# Side-chain replacements in a nanobody against a Myxococcota glutathione S-transferase

Target glutathione S-transferase: MNPIEFVDVATAKAARGVRMVASGMVPSPWSEAAKGLFRLQGVPVRVVRFSREDAELAAWMRADNVPVVFYDDEPPRAHWAAITTLAARLGPPGALLPDDLDHRARTVGLLHEIAGEEGLGWNARLLMIHASMTSEGERGFPPPAARYLAARYGYSPAFDLDRVRARIVAALSALAARLDGGRDYLDGDRPNALDVYAATFLTPLCPIPESDCPRLQPLLRQAFGTAREELGDAVPRALVEHRSRMYERHLGWPIEL

Starting nanobody: QVQLVESGGGLVQPGGSLRLSCAASGFSINKFDMTWVRQAPGKGPEWIAVIDEDGEPFRTDSTKGRFTISRDNAKNTLYLQMTSLKPEDTALYYCAKTANHEGAFDYRGPGTQVTVSS

Modelled complex:
Amino acid sequence: MNPIEFVDVATAKAARGVRMVASGMVPSPWSEAAKGLFRLQGVPVRVVRFSREDAELAAWMRADNVPVVFYDDEPPRAHWAAITTLAARLGPPGALLPDDLDHRARTVGLLHEIAGEEGLGWNARLLMIHASMTSEGERGFPPPAARYLAARYGYSPAFDLDRVRARIVAALSALAARLDGGRDYLDGDRPNALDVYAATFLTPLCPIPESDCPRLQPLLRQAFGTAREELGDAVPRALVEHRSRMYERHLGWPIEL
Amino acid sequence: QVQLVESGGGLVQPGGSLRLSCAASGFSINKFDMTWVRQAPGKGPEWIAVIDEDGEPFRTDSTKGRFTISRDNAKNTLYLQMTSLKPEDTALYYCAKTANHEGAFDYRGPGTQVTVSS
């Protein structure tokens, strides 16, 4: 059962429970992780596709970035950590995030290396921005998108491709090590938040077949292939297999945008 | 209702020139990033040129300065001036309206065919 329901903004504003504004045209890892967290917990979610043109949406979300999550009358959450904490609270204790404080702290620390500033997702975006900036948009994002995203991600002439690549490789290596010994999941015998983030954040680095995300526009699919080109065989096979496992067993194919 | 209709394509000899037009209705082209995309037979689509909301043009290195994007806000029309055309420029050319900050488009036209025959 897919608990995700796409609705218009009026329906989402009138509803109770979890409502989310998410990317509707790209499998943005932050938006896909947010959808994945609630899906893993079995929590129904009403999703509104982000649109720059929708003034009612802009007024409601009070943020210029997605995902944004609403729960009943609580203040909206626009940060990956706050969204993750909410998803954990709405499911069984200890399921999405560990209850043990030390274990939880290590888990959240790794999540930051995936989803946080200077983490895996951040650096993957920098790779695609850099490719665009150095090819006049032939590779990576289209030029106006690259310019907008460059400001958001702090891209500058001081960009160091080798350093960014090394940080990505280090993050991937740390995650892959958790699958040593043939383990299916990154933190024990069952999937938790770490598995959702690792799987969803792999997509910008290792693009998926068209049948697995049919709404992704061909030009943007080509742009996402740019990060794979920069990384080559540095993306561990175990993480690609883990992503397939997560989507087959828990997150669902095709990716709905 | 948003519509984009391209025109100006056709058969041209190598070294020739064409000017493509994209007539827009249902929105003002100066409020969005607008783009020209081409798709050759059997190949993936390729960004050719973009003009942002402020009118600043961008083009890919593959055209090497041979193509120029422009717009006429009063006519609500986007243009692509193509010069020094080569057989590899043979493709379906279409314009598109950008929908998000990552360059996805929510509307595109049906396109106009450009054929450069040697």

Residues are numbered sequentially along each chain, not by an antibody scheme. The target site includes a proline-rich stretch and helix from F141 to L149, a nonpolar patch around M25, L219 and L220, and a loop bearing R52 and E53.

The effect of each replacement is inferred from modelled complexes, so structures and outcomes alike are computed, not measured. Each trial is compared with the parent sequence, the best design up to that point.

## Trial 1: G103->F

Binder G103, in CDR3, only grazes target P142, A145 and L220. Phenylalanine is predicted to improve binding and is carried forward. Its ring lies against target F141, P142, A145 and L219, probably filling a nonpolar gap. Binder V50 also gains target P142, while binder E102 loses target F141.

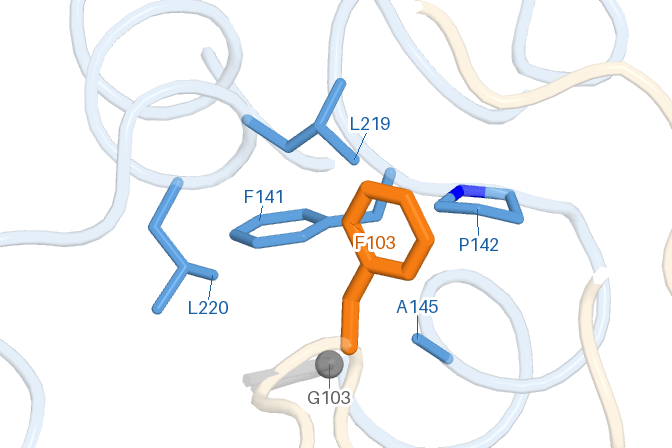
G103->F near target F141, P142, A145 and L219, with the old side chain gray, the new one orange and target residues blue. Throughout, dashed lines are the polar contacts of just the one model drawn; some don't hold up in repeat predictions, and the text doesn't count them.

## Trial 2: F105->E

In CDR3, F105 rests on target L219 and makes a backbone hydrogen bond to target Q217. Glutamate is predicted to impair binding severely and is discarded. No reliable pose emerges, but placing a carboxylate against leucine is plausibly costly.

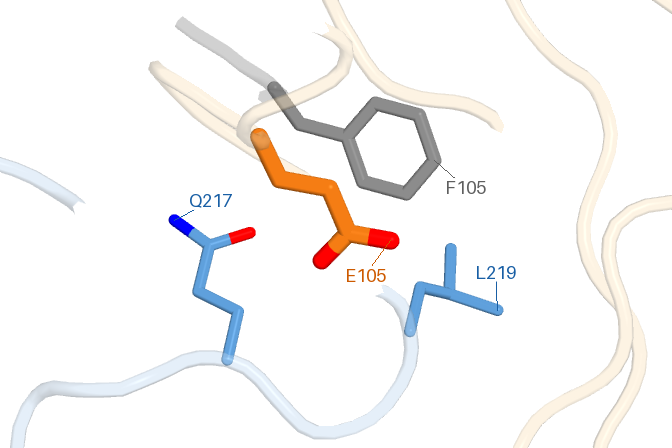
F105->E beside target Q217 and L219.

## Trial 3: A104->K

The neighbouring binder residue, A104, touches target M25. With lysine, predicted binding is greatly impaired, so alanine stays. The complex cannot be modelled with confidence; a charged amine may be unsuited to this largely nonpolar patch.

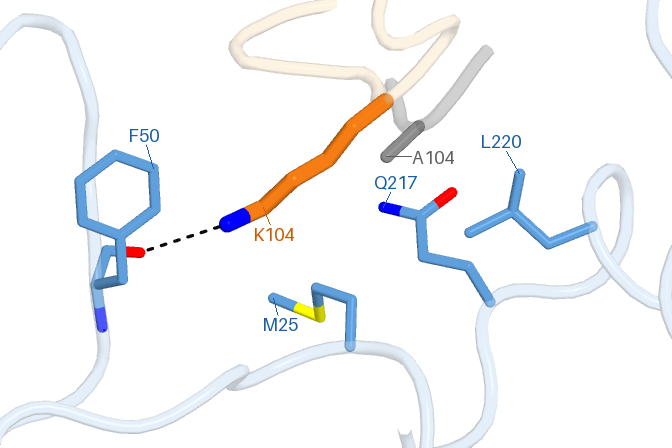
A104->K with target M25, F50, Q217 and L220.

## Trial 4: V50->M

CDR2 residue V50 sits against target P142 and P144. Methionine is predicted to impair binding sharply and is not kept. It touches the same prolines, but binder D52 loses target P144, suggesting that the longer chain disturbs a close fit.

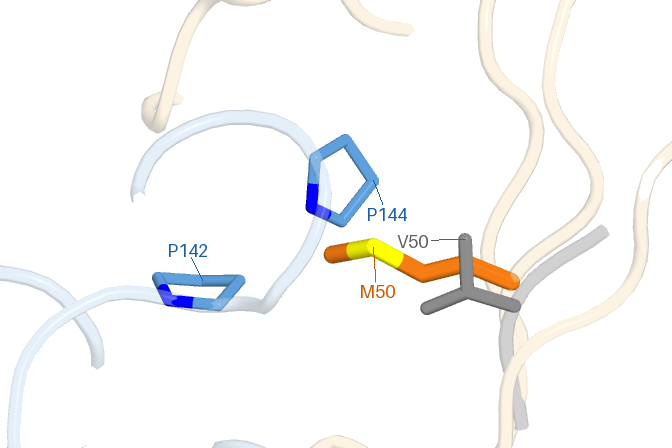
V50->M beside target P142 and P144.

## Trial 5: F32->R, H101->Q, F103->I, D106->Y

F32, in CDR1, contacts target E53. In CDR3, H101 meets target Y148, F103 spans target F141, P142, A145 and L219, and D106 lies near the like-charged target E53. Together, the replacements greatly impair predicted binding, and the parent sequence stands.

Binder R32 forms a salt bridge with target E53 but approaches positive R52. Q101 keeps target Y148 and hydrogen-bonds to the target D64 backbone, while Y106 reaches target M25 and S51. I103 trades target P142 and L219 for L149. Repulsion or loss of the ring at 103 could outweigh the gains, though neither is isolated.

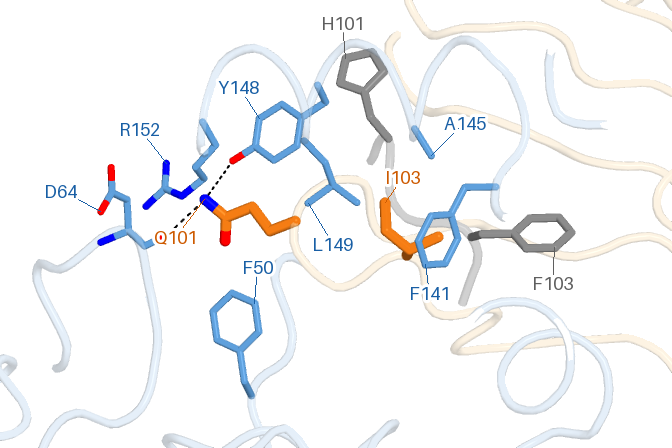
F103->I and H101->Q with target D64, F141, A145, Y148 and L149.

## Trial 6: A104->Y

Tyrosine replaces binder A104, whose contact is target M25. Predicted binding is essentially unchanged, and alanine remains. The ring likewise touches M25, so size alone seems unlikely to explain the lysine result.

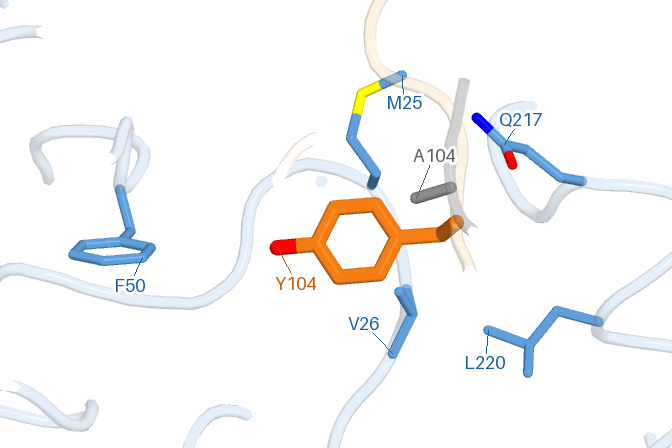
A104->Y with target M25, V26, F50, Q217 and L220.

## Trial 7: D52->Y, F58->Y, H101->Y, D106->A

In CDR2, D52 touches target P144, and F58 covers target P143, P144 and R147. Binder H101 contacts target Y148, and binder D106 is near target E53. This combination is predicted to impair binding heavily and is dropped. Three new tyrosines might crowd the interface, but without a dependable pose the cause is unresolved.

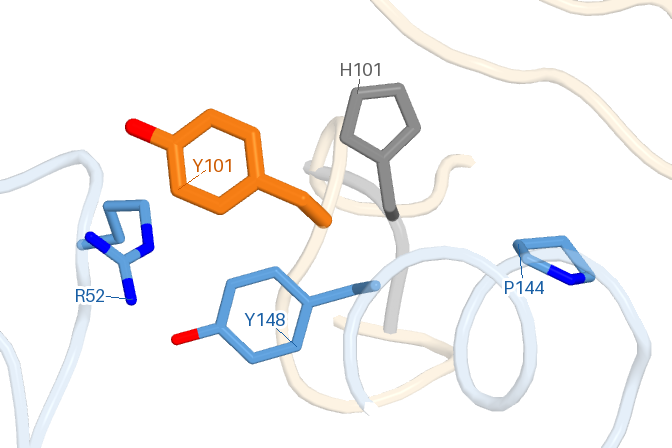
H101->Y with target R52, P144 and Y148.

## Trial 8: D52->Y, F103->S, F105->L, D106->E

Binder D52 meets target P144, and F103 bridges the target's F141 stretch and L219. F105 contacts target Q217 and L219, while D106 neighbours target E53. The set is predicted to impair binding and is not adopted.

Binder Y52 and S103 hydrogen-bond to the target backbone at P143 and A145, respectively. L105 keeps both earlier contacts, and E106 reaches target M25 but remains near E53. Serine gives up target F141 and L219, and framework W47 loses target G137. The new polar bonds may not repay the lost packing, although individual effects cannot be separated.

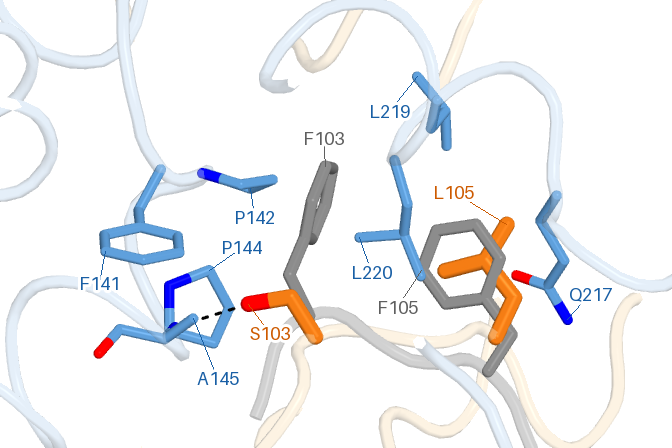
F103->S and F105->L with target F141, P142, A145, Q217 and L219.

## Trial 9: V50->W

Tryptophan replaces binder V50 against target P142 and P144. Predicted binding is strongly impaired, and valine is retained. Both proline contacts persist, but binder D52 again loses target P144, and framework V37 loses target L219. As with methionine, extra bulk probably displaces other parts of the binder.

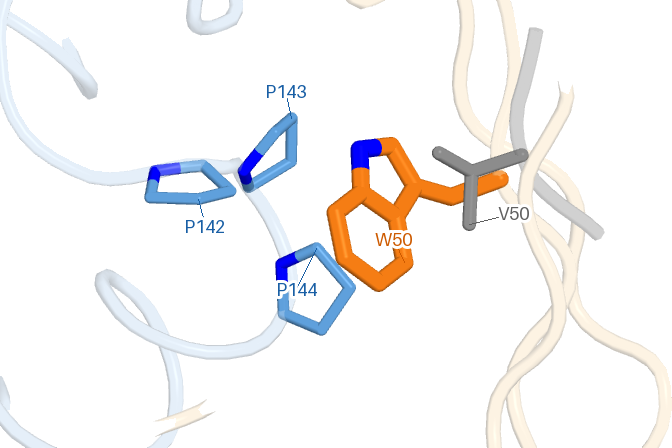
V50->W beside target P142, P143 and P144.

## Trial 10: H101->K

CDR3 residue H101 leans on target Y148. Lysine is predicted to improve binding and joins F103 in the parent sequence. It keeps that contact, while binder E102 gains target Y148 and L149. The flexible chain may lie well along the aromatic ring and let the loop settle against the helix.

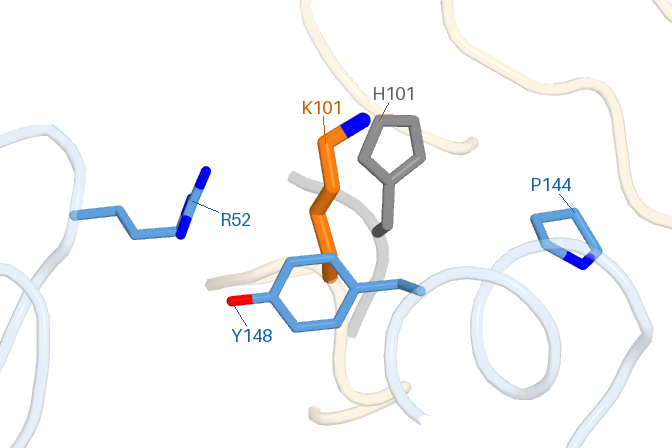
H101->K with target R52, P144 and Y148.

## Trial 11: F58->Y

This replacement adds a hydroxyl to binder F58, which covers target P143, P144 and R147. It leaves predicted binding about the same and is not carried forward here. Tyrosine keeps those contacts and hydrogen-bonds to R147, and binder E102 gains a salt bridge with target R152. Competition from water may limit the value of these bonds.

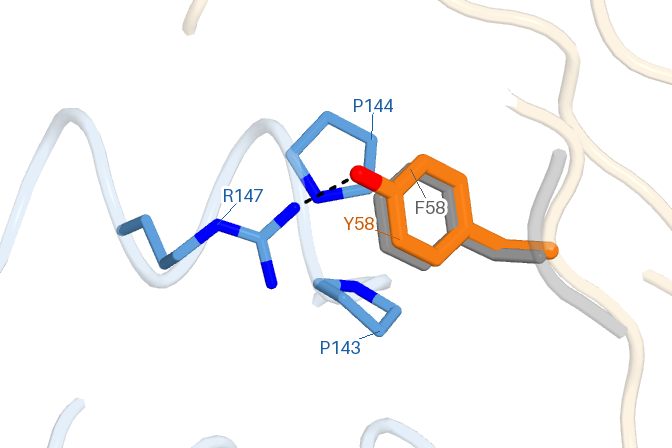
F58->Y beside target P143, P144 and R147.

## Trial 12: K101->G

Glycine removes the binder K101 side chain from target Y148. The change is predicted to impair binding severely, so lysine stays. G101 only brushes target R52 and Y148. Despite some new CDR3 contacts, binder E102, V37 and D61 lose packing against target Y148, L219 and E138, respectively. A side chain here probably helps hold the loop in place.

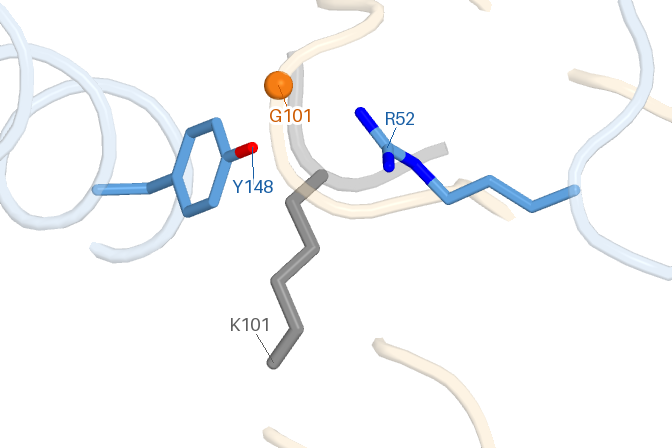
K101->G with target R52 and Y148.

## Trial 13: F58->Y, T98->D, A104->I, F105->L

Binder F58 lies on target P143, P144 and R147. In CDR3, T98 has no stable target contact, A104 touches target M25, and F105 meets target Q217 and L219. The combination is predicted to improve binding, and all four replacements are kept.

Binder I104 extends across target M25, V26 and L220, and Y58 hydrogen-bonds to target R147. D98 scarcely reaches target A145, while L105 keeps the backbone bond to target Q217 but loses L219. Binder T60 and A99 lose target E138 and M25, respectively. Since F58->Y alone has little effect, broader nonpolar packing by I104 is a plausible contributor, but no variant isolates it.

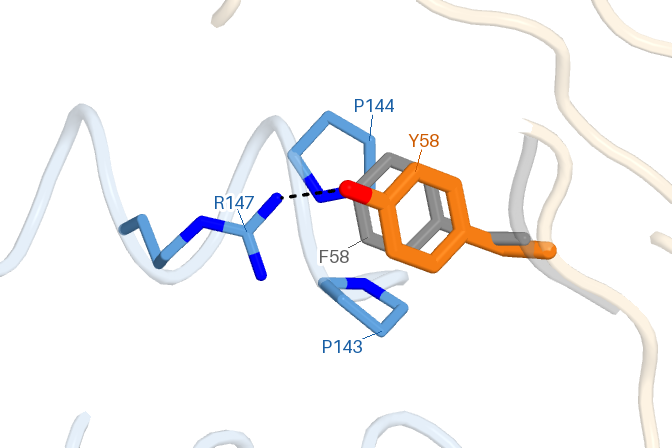
F58->Y with target P143, P144 and R147.

## Trial 14: D52->V

In CDR2, D52 rests against target P144. Valine impairs predicted binding, leaving the parent sequence in place. It still touches P144, but binder V50 loses that proline and binder N100 loses packing against target R52. The branched side chain may shift the local fit.

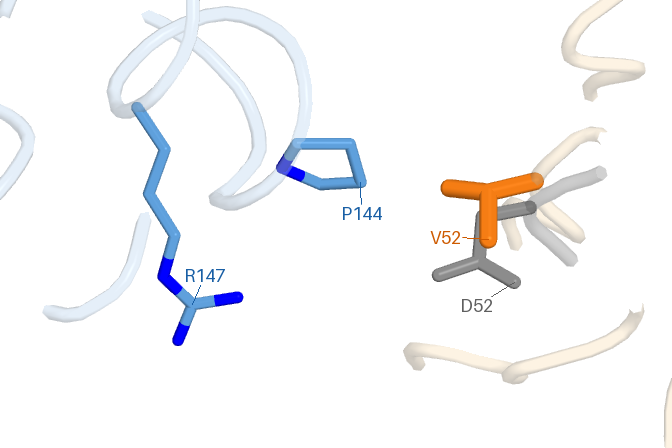
D52->V beside target P144 and R147.

## Final design and target preferences

The best design comes from trial 13 and carries F58->Y, T98->D, H101->K, G103->F, A104->I and F105->L. Its predicted binding is greatly improved over the start.

Final sequence: QVQLVESGGGLVQPGGSLRLSCAASGFSINKFDMTWVRQAPGKGPEWIAVIDEDGEPYRTDSTKGRFTISRDNAKNTLYLQMTSLKPEDTALYYCAKDANKEFILDYRGPGTQVTVSS

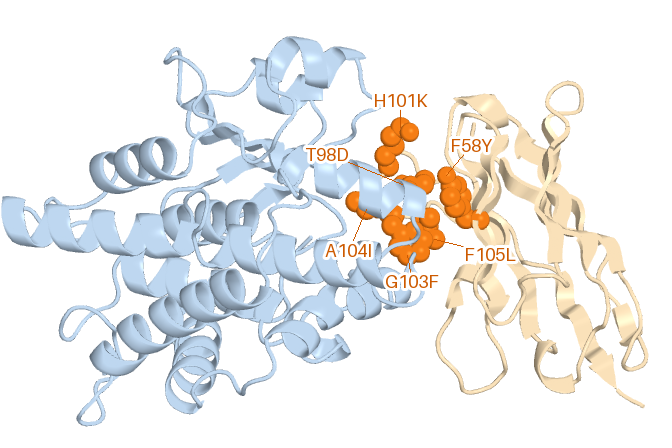
The final complex, with the target pale blue, the binder pale orange and side chains that differ from the start as orange spheres.

The predictions favor a CDR3 that covers the target's nonpolar surface. This means phenylalanine at binder 103, between target F141, P142, L219 and L220, and lysine at 101 along target Y148. Uncharged side chains suit 104 and 105, with isoleucine reaching target M25, V26 and L220, and leucine preserving the backbone bond to target Q217.

In CDR2, they favor compact V50, aspartate at 52 and either phenylalanine or tyrosine at 58 against the target prolines. Framework V37, P45 and W47 add packing, and binder K97 pairs with target E53.

The predictions disfavor lysine at binder 104, glutamate at 105, extra bulk at 50, valine at 52 and glycine at 101 or 103. Added hydrogen bonds and salt bridges do not by themselves ensure better predicted binding.